# Nanobody substitutions against a DUF4406 domain-containing protein

The target is a DUF4406 domain-containing protein: MKIYISGKISGTDLTETRKRFAAVAKVMKRLGVEPVNPLENGLSEHDSWEAHMLKDIADLLQCKAIYMLQGWQESKGARIEYYIATKKRMPIMYEVEQAMISENE

The starting nanobody, numbered sequentially along its chain: QVQLVESGGGLVQPGGSLRLSCVASGFTSGIVFMNWFRQAPGKEREFVAGVLLDFDFTYYADSVKGRFTVSRDDAKNTVYLQMNSLKPEDTGVYYCKRHDLDKKEYLWGQGTQVTVSS

Co-folded model of the target and the binder:
Amino acid sequence: MKIYISGKISGTDLTETRKRFAAVAKVMKRLGVEPVNPLENGLSEHDSWEAHMLKDIADLLQCKAIYMLQGWQESKGARIEYYIATKKRMPIMYEVEQAMISENE
Amino acid sequence: QVQLVESGGGLVQPGGSLRLSCVASGFTSGIVFMNWFRQAPGKEREFVAGVLLDFDFTYYADSVKGRFTVSRDDAKNTVYLQMNSLKPEDTGVYYCKRHDLDKKEYLWGQGTQVTVSS
Repeated sequence: MKIYISGKISGTDLTETRKRFAAVAKVMKRLGVEPVNPLENGLSEHDSWEAHMLKDIADLLQCKAIYMLQGWQESKGARIEYYIATKKRMPIMYEVEQAMISENE
Repeated sequence: QVQLVESGGGLVQPGGSLRLSCVASGFTSGIVFMNWFRQAPGKEREFVAGVLLDFDFTYYADSVKGRFTVSRDDAKNTVYLQMNSLKPEDTGVYYCKRHDLDKKEYLWGQGTQVTVSS
């Protein structure tokens, strides 16, 4: 079962963003799910936005579900992925707000 | 088979406007990108703007944001590129590209020349 990780990448601190995506992927792997992380798709910051979106959507279409990270609404790419998931009737899951989760840490 | 025909190119002064058309023959459905690319003399073909048809999502290269607008007329199977505030840097051959991600197919149009010169 493949789950696509969707969230804001452009205009962020890429070091922190890579950590966020990797942490989600690690949890998914522990739960026996195959994560699809767009930051590990072989493209770089030197590739065009359009090239990234085409690859990302192709990968999304091979997944069973999409997982929306907090802040996805501020990302054009993530909003496109969300609309595609909606139109394909793909299950949509959402990251819970970190402040609420981390209250007991 | 789907074919793409661009039109609307021409010679225009800086600050002027043009509207390009891309007519797609043949009906298709699915996750389809209709993109505009351009190629200046001696340069690589570069992305300009596009639309994801079934979701009416438009997107733009930074160099054209605020000046160019993508629109469509589904009854005519046509995608438009409205180009305003044209600059000499916008000169080139403009191509329409249709990319069907469900069928894993893409097609280029023949191109239409846009020249921005005083």

Every structure and outcome here is a computed prediction, with no laboratory measurement behind it.

1. We begin with T58W+Y59V, in the binder's CDR2. T58 grazes the target's K76, and Y59 rests against the target's W49. Following these substitutions, the complex is predicted to be less stable, so the starting design remains our baseline. The candidate has no reliable binding geometry to inspect. Valine may be too short to replace the tyrosine ring, or the new tryptophan may fit poorly.

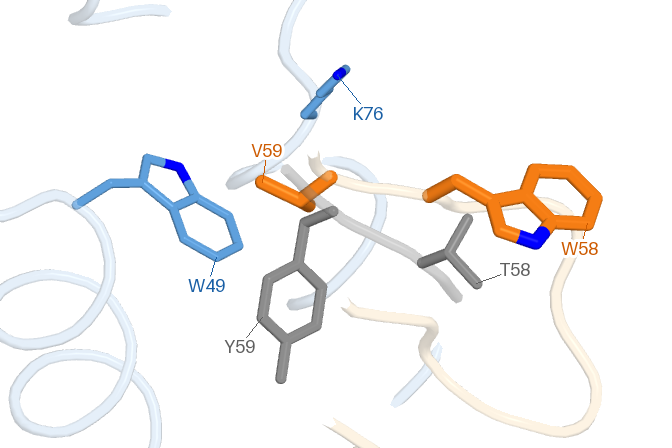
T58W+Y59V near target W49 and K76, with old side chains in gray, new ones in orange and target residues in blue. Here and below, any dashes link polar atoms that lie close in one sampled model; some don't hold up in repeat predictions, and the text doesn't count them.

2. Next comes L101M+D102E, in CDR3. L101 lies against target I57, and D102 forms a salt bridge with target K88. Engineered into the baseline, the pair tightens predicted binding, and we carry both forward. M101 now reaches target L54 and A58 as well as I57, while E102 keeps the salt bridge. Flexible, unbranched methionine probably follows this hydrophobic helix face better, although the longer acid may also contribute.

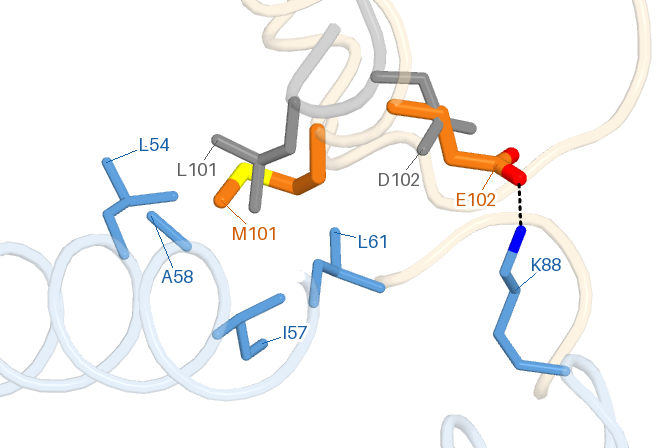
L101M+D102E with target L54, I57, A58, L61 and K88.

3. Back in CDR2, we have D54E+T58K. D54 brushes target K87, and T58 makes a backbone hydrogen bond to target K76. The computed verdict: little difference, and the baseline stays. E54 gains a salt bridge with target K87, while K58 has no lasting contact. The gain and loss may cancel, or an exposed charge pair may simply be worth little in water.

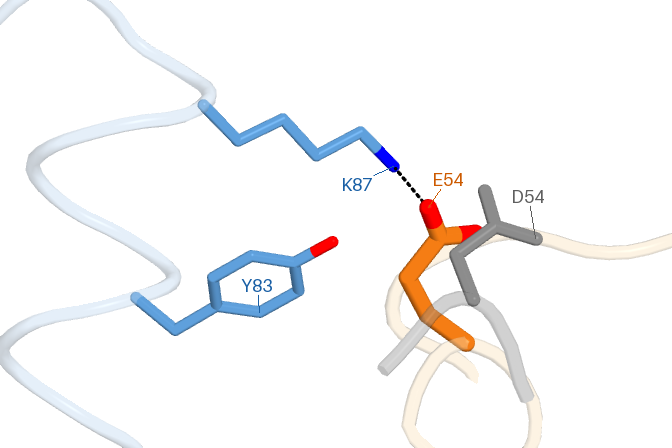
D54E beside target Y83 and K87.

4. F57V+M101W shrinks a CDR2 side chain and enlarges one in CDR3. F57 covers target R79, I80 and Y83, and M101 spans target L54, I57 and A58. The combination is predicted to be unfavorable for binding, and we keep the baseline. No dependable arrangement of the complex emerges. Valine may leave a gap where the ring sits, and rigid tryptophan may be awkward where methionine can bend.

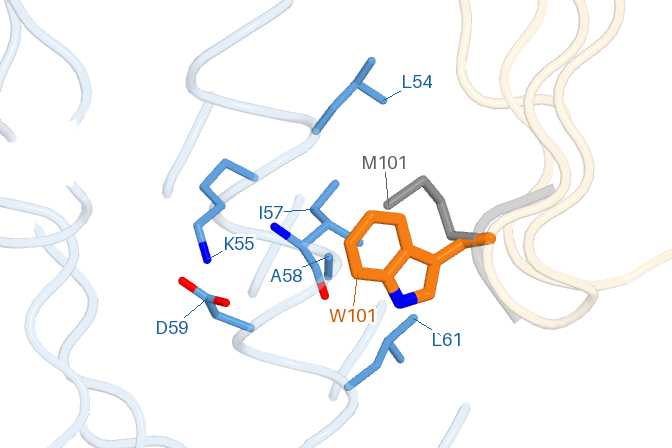
M101W, with the candidate overlaid on the baseline's pose, near target L54, I57, A58 and L61.

5. Now consider F55S+K104G. F55, in CDR2, contacts target Y83, I84 and K87, while K104, in CDR3, just reaches target Q62. This form of the binder is predicted to grip the target far more tightly, and it becomes the baseline. S55 still touches target Y83, and G104 has no persistent partner. Elsewhere, binder L52 gains packing against target Y83 and I84, and binder I31 against target K87. Removing the bulky ring plausibly lets these neighbors settle closer, though the glycine's part cannot be separated out.

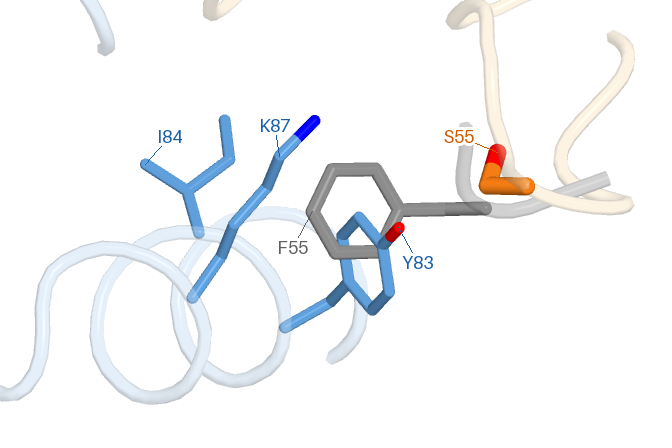
F55S with target Y83, I84 and K87.

6. F33L+L53F+M101F alters all three loops. F33, in CDR1, sits on target M53, L54 and I57; L53, in CDR2, has no regular contact; and M101, in CDR3, meets target L54, I57 and A58. With these installed, the candidate is expected to be an inferior binder, so the baseline holds. F101 and binder I31 both pick up target L61, and F53 skims target K87, but L33 retains only target I57. The lost coverage at position 33 may outweigh the additions.

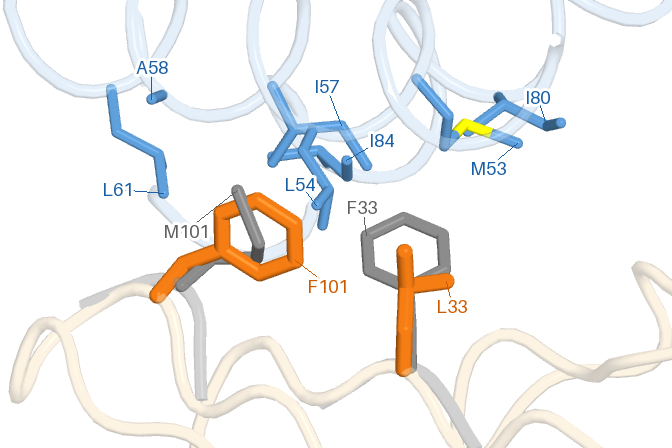
F33L+M101F among target residues including M53, L54, I57, A58 and L61.

7. In V32I+H99N, the CDR1 residue V32 has no sustained contact, and the CDR3 residue H99 leans on target L54. After these substitutions, the modelled complex is about equally stable, and the baseline is unchanged. I32 still lacks a partner, N99 keeps the contact with target L54, and binder F33 adds target I80 and I84. Both replacements seem tolerated, and extra contacts alone do not guarantee a better prediction.

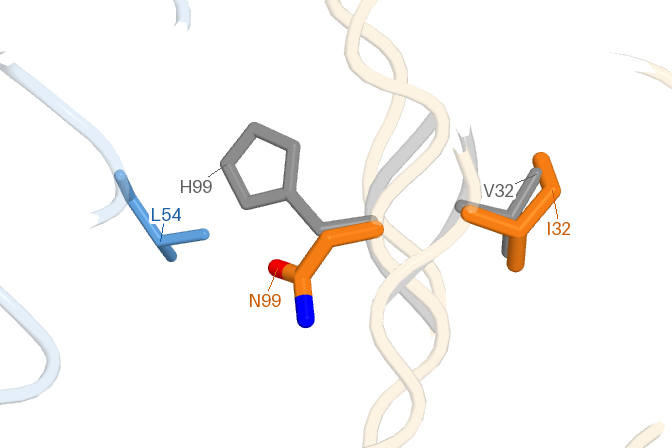
V32I+H99N shown with target L54.

8. H99N+K103R+G104R lies entirely in CDR3. H99 touches target L54, while neither K103 nor G104 holds a contact. Built into the baseline, the trio strengthens predicted binding, and all three go forward. N99 stays on target L54, R103 finds no steady partner, and R104 grazes target Q62. Binder F33 gains target I80, and binder N35 gains packing against target E50. Since H99N makes little difference in candidate 7, the arginines may be helping, but their own contacts do not explain how.

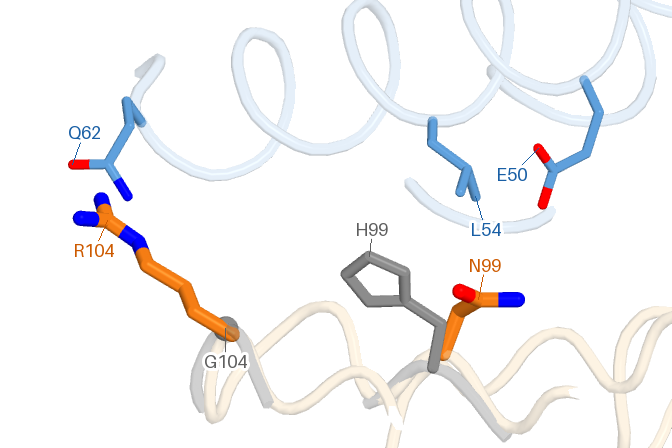
H99N+G104R with target E50, L54 and Q62.

9. We turn to N35M+L52K. N35, in CDR1, lies against target E50 and hydrogen-bonds to it, and L52, in CDR2, nestles against target Y83 and I84. The prediction: far worse, and neither is kept. The binder cannot be placed on the target with confidence. Chemically, methionine cannot donate asparagine's side-chain hydrogen bond, and lysine brings a charge to a hydrophobic patch, so either could be costly.

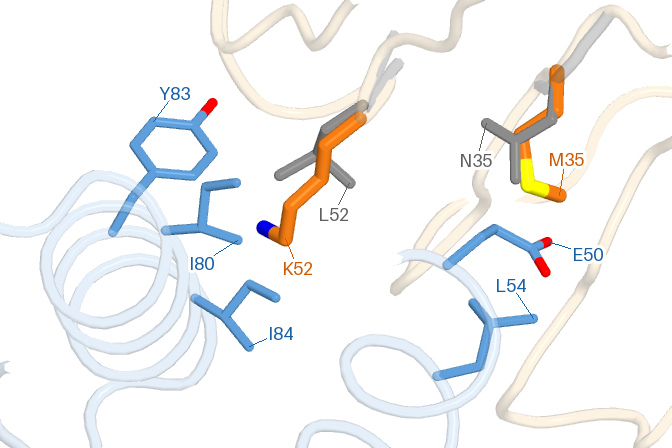
N35M+L52K, superimposed on the baseline's pose, with target E50, L54, I80, Y83 and I84.

10. F33Y+F57Y adds a hydroxyl to a ring in each of CDR1 and CDR2. F33 now spans target M53, L54, I57, I80 and I84, and F57 meets target R79, I80 and Y83. The pair is computed to be strongly unfavorable for binding, leaving the baseline in place. No trustworthy bound structure results. One likely explanation is that a hydroxyl in a snug, nonpolar site needs extra room and gives up water without finding a new partner. We cannot tell which ring is more sensitive.

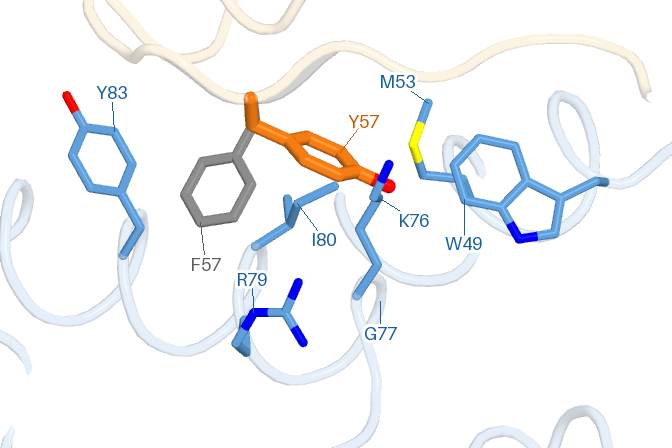
F57Y, laid onto the baseline's pose, near target residues including K76, R79, I80 and Y83.

11. The next candidate is L52N+Y59W+E102D. In CDR2, L52 contacts target Y83 and I84, and Y59 contacts target W49 and M53. In CDR3, E102 lies along target K88 and forms a salt bridge with it. This version is predicted to hold the target much less tightly, and we set it aside. Without a well-defined complex, we can only infer causes: asparagine removes hydrophobic surface, tryptophan demands more space, and aspartate shortens the acid's reach.

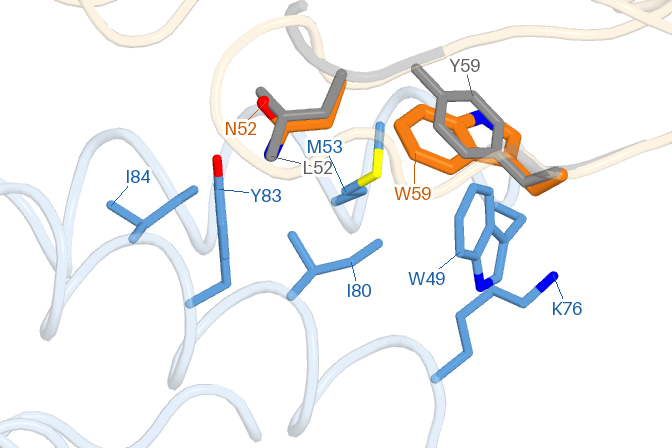
L52N+Y59W, placed on the baseline's pose, near target W49, M53, Y83 and I84.

12. I31L+F57V keeps both positions hydrophobic. I31, in CDR1, touches target I84 and K88, and F57, in CDR2, covers target R79, I80 and Y83. With both installed, the nanobody is expected to prove a far inferior binder, and the baseline stands. L31 contacts target L61 and I84, V57 keeps only target I80, and binder L52 loses target I84. Shape seems to matter as well as hydrophobicity. F57V also appears in candidate 4, which casts suspicion on it without isolating it.

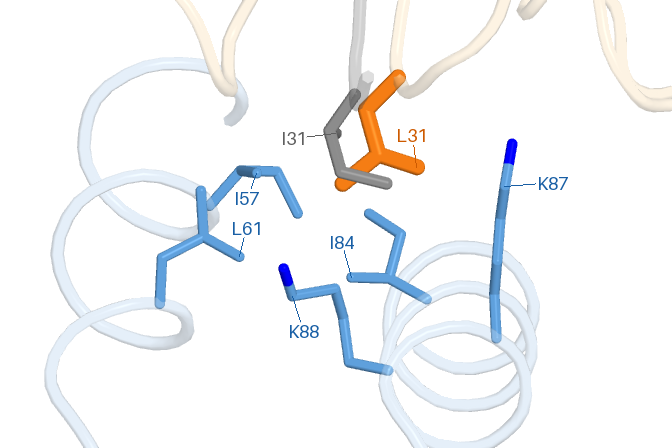
I31L with target I57, L61, I84, K87 and K88.

13. D54F+M101F puts phenylalanine into CDR2 and CDR3. D54 now makes a backbone hydrogen bond to target Y83, and M101 lies across target L54, I57 and A58. Following this change, the predicted complex is much less stable, so we retain the baseline. The candidate's placement is too uncertain to give contacts. As in candidates 4 and 6, a ring at position 101 may fit less well than methionine, though replacing D54 could also disturb its loop.

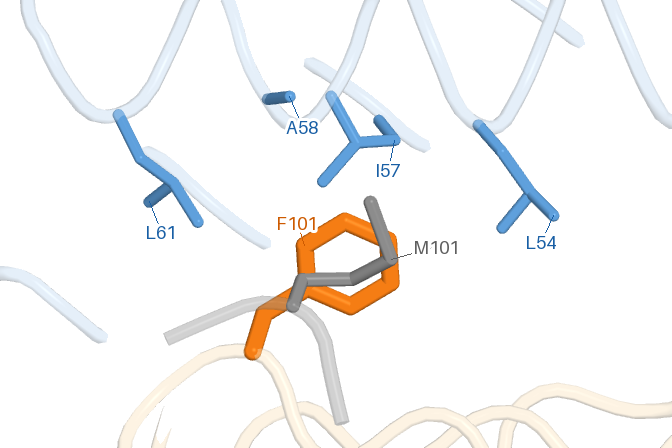
M101F beside target L54, I57, A58 and L61.

14. N35V+L52T introduces small, branched side chains. N35, in CDR1, touches and hydrogen-bonds to target E50, and L52, in CDR2, rests on target Y83 and I84. Introduced into the baseline, the pair greatly loosens modelled binding and is dropped. V35 only brushes target E50, and T52 only skims target W49 and I80. Binder F33 loses target I80, binder F47 loses target E50, and binder D54 loses its bond to target Y83. The interface appears to shift, and new contacts from binder Y59 to target K76 and binder N99 to target E50 do not compensate.

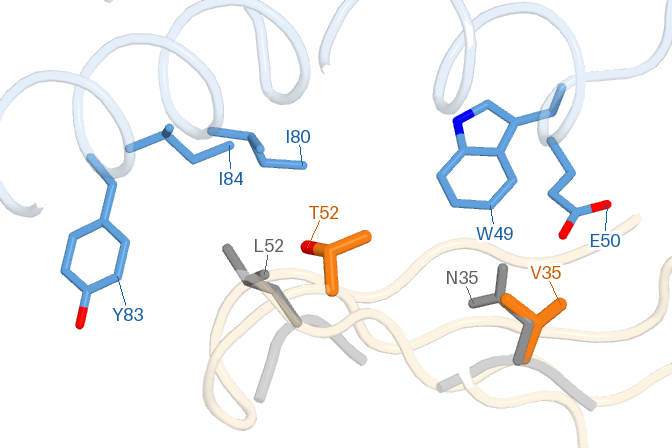
N35V+L52T with target W49, E50, I80, Y83 and I84.

15. S55G+Y59N trims two CDR2 side chains. S55 contacts target Y83, and Y59 sits against target W49 and M53. The computed call: far worse, and the baseline stays. G55 scarcely reaches target Y83, while N59 keeps target W49 and hydrogen-bonds to target K76 but gives up target M53. Packing also disappears between binder N35 and target E50, and between binder L52 and target I84. The new bond probably cannot replace an aromatic surface, and glycine may make the loop too flexible.

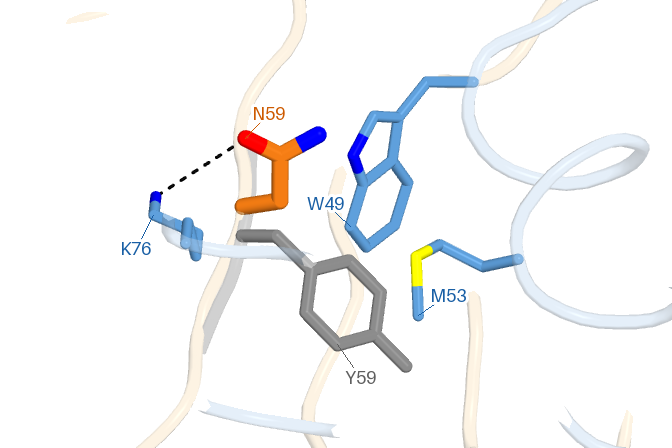
Y59N with target W49, M53 and K76.

16. D54N+F57I+Y59W is also confined to CDR2. D54 has its backbone bond to target Y83, F57 meets target R79, I80 and Y83, and Y59 meets target W49 and M53. The set is predicted to be highly unfavorable for binding and is not adopted. N54 preserves the bond, but the new isoleucine loses target R79, and W59 trades target M53 for I80. Binder N35 and F47 stop packing against target E50, although binder N99 now hydrogen-bonds to it. Reshaping the aromatic pair may change how the whole binder sits.

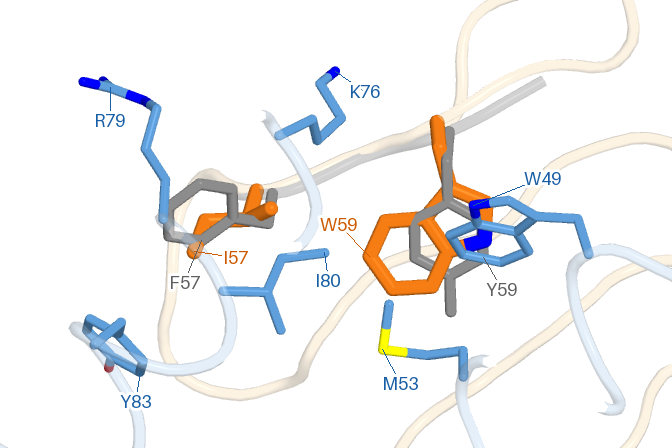
F57I+Y59W with target W49, M53, K76, R79, I80 and Y83.

17. Now take F57L+Y59F, in CDR2. F57 lies over target R79, I80 and Y83, and Y59 over target W49 and M53. This form is predicted to grip the target far less tightly, and the baseline remains. L57 keeps only target Y83, and F59 moves to target I80. Binder N35 and F47 lose packing with target E50, and binder M101 loses target A58. Binder K97 and N99 gain contacts with target E50, and binder Y106 with target L54. Even these conservative substitutions appear to displace the binder.

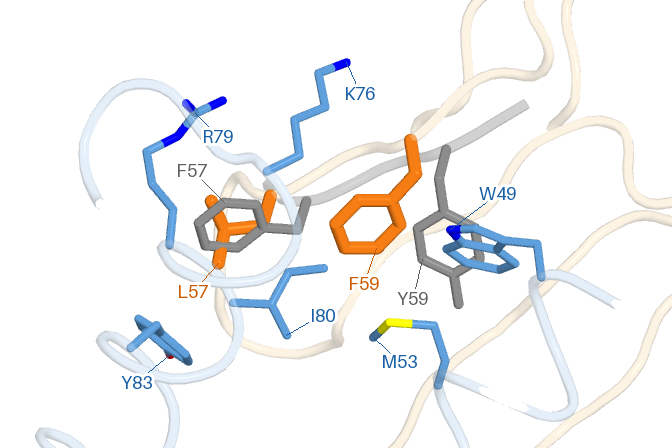
F57L+Y59F with target W49, M53, K76, R79, I80 and Y83.

The best design overall is candidate 8, which differs from the start by F55S+H99N+L101M+D102E+K103R+K104R. It is predicted to bind far better than the starting nanobody, and its interface is modelled with confidence.

Here is its sequence: QVQLVESGGGLVQPGGSLRLSCVASGFTSGIVFMNWFRQAPGKEREFVAGVLLDSDFTYYADSVKGRFTVSRDDAKNTVYLQMNSLKPEDTGVYYCKRNDMERREYLWGQGTQVTVSS

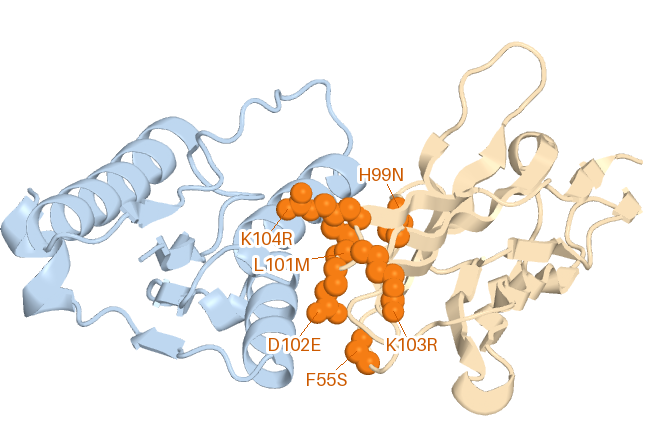
The whole final complex, with the target in pale blue, the binder in pale orange and side chains that differ from the start as orange spheres.

So what does this target want? The predictions favor a closely fitted hydrophobic surface against its helices. At the center, binder F33 bridges target M53, L54, I57, I80 and I84. In CDR2, they favor leucine at 52 against target Y83 and I84, phenylalanine at 57 against target R79, I80 and Y83, tyrosine at 59 against target W49 and M53, and a small serine at 55. Binder I31 covers target I84 and K88, while binder N99 and flexible M101 meet the patch around target L54.

Around this core, the predictions favor matched polar partners. Target E50 takes a hydrogen bond from binder N35 and a salt bridge from binder K97, with framework F37 and F47 alongside. Target K88 pairs with binder E102, and binder D54 and T58 make backbone hydrogen bonds to target Y83 and K76, respectively. Arginines at binder 103 and 104 accompany a gain, without a clear role at the interface.

Because every candidate combines substitutions, the warnings are inferences too. In the binder, the predictions disfavor polar or charged residues at 52, nonpolar ones at 35, bulky rings at 55 or 101, and replacing F33, F57 or Y59, even with close chemical relatives.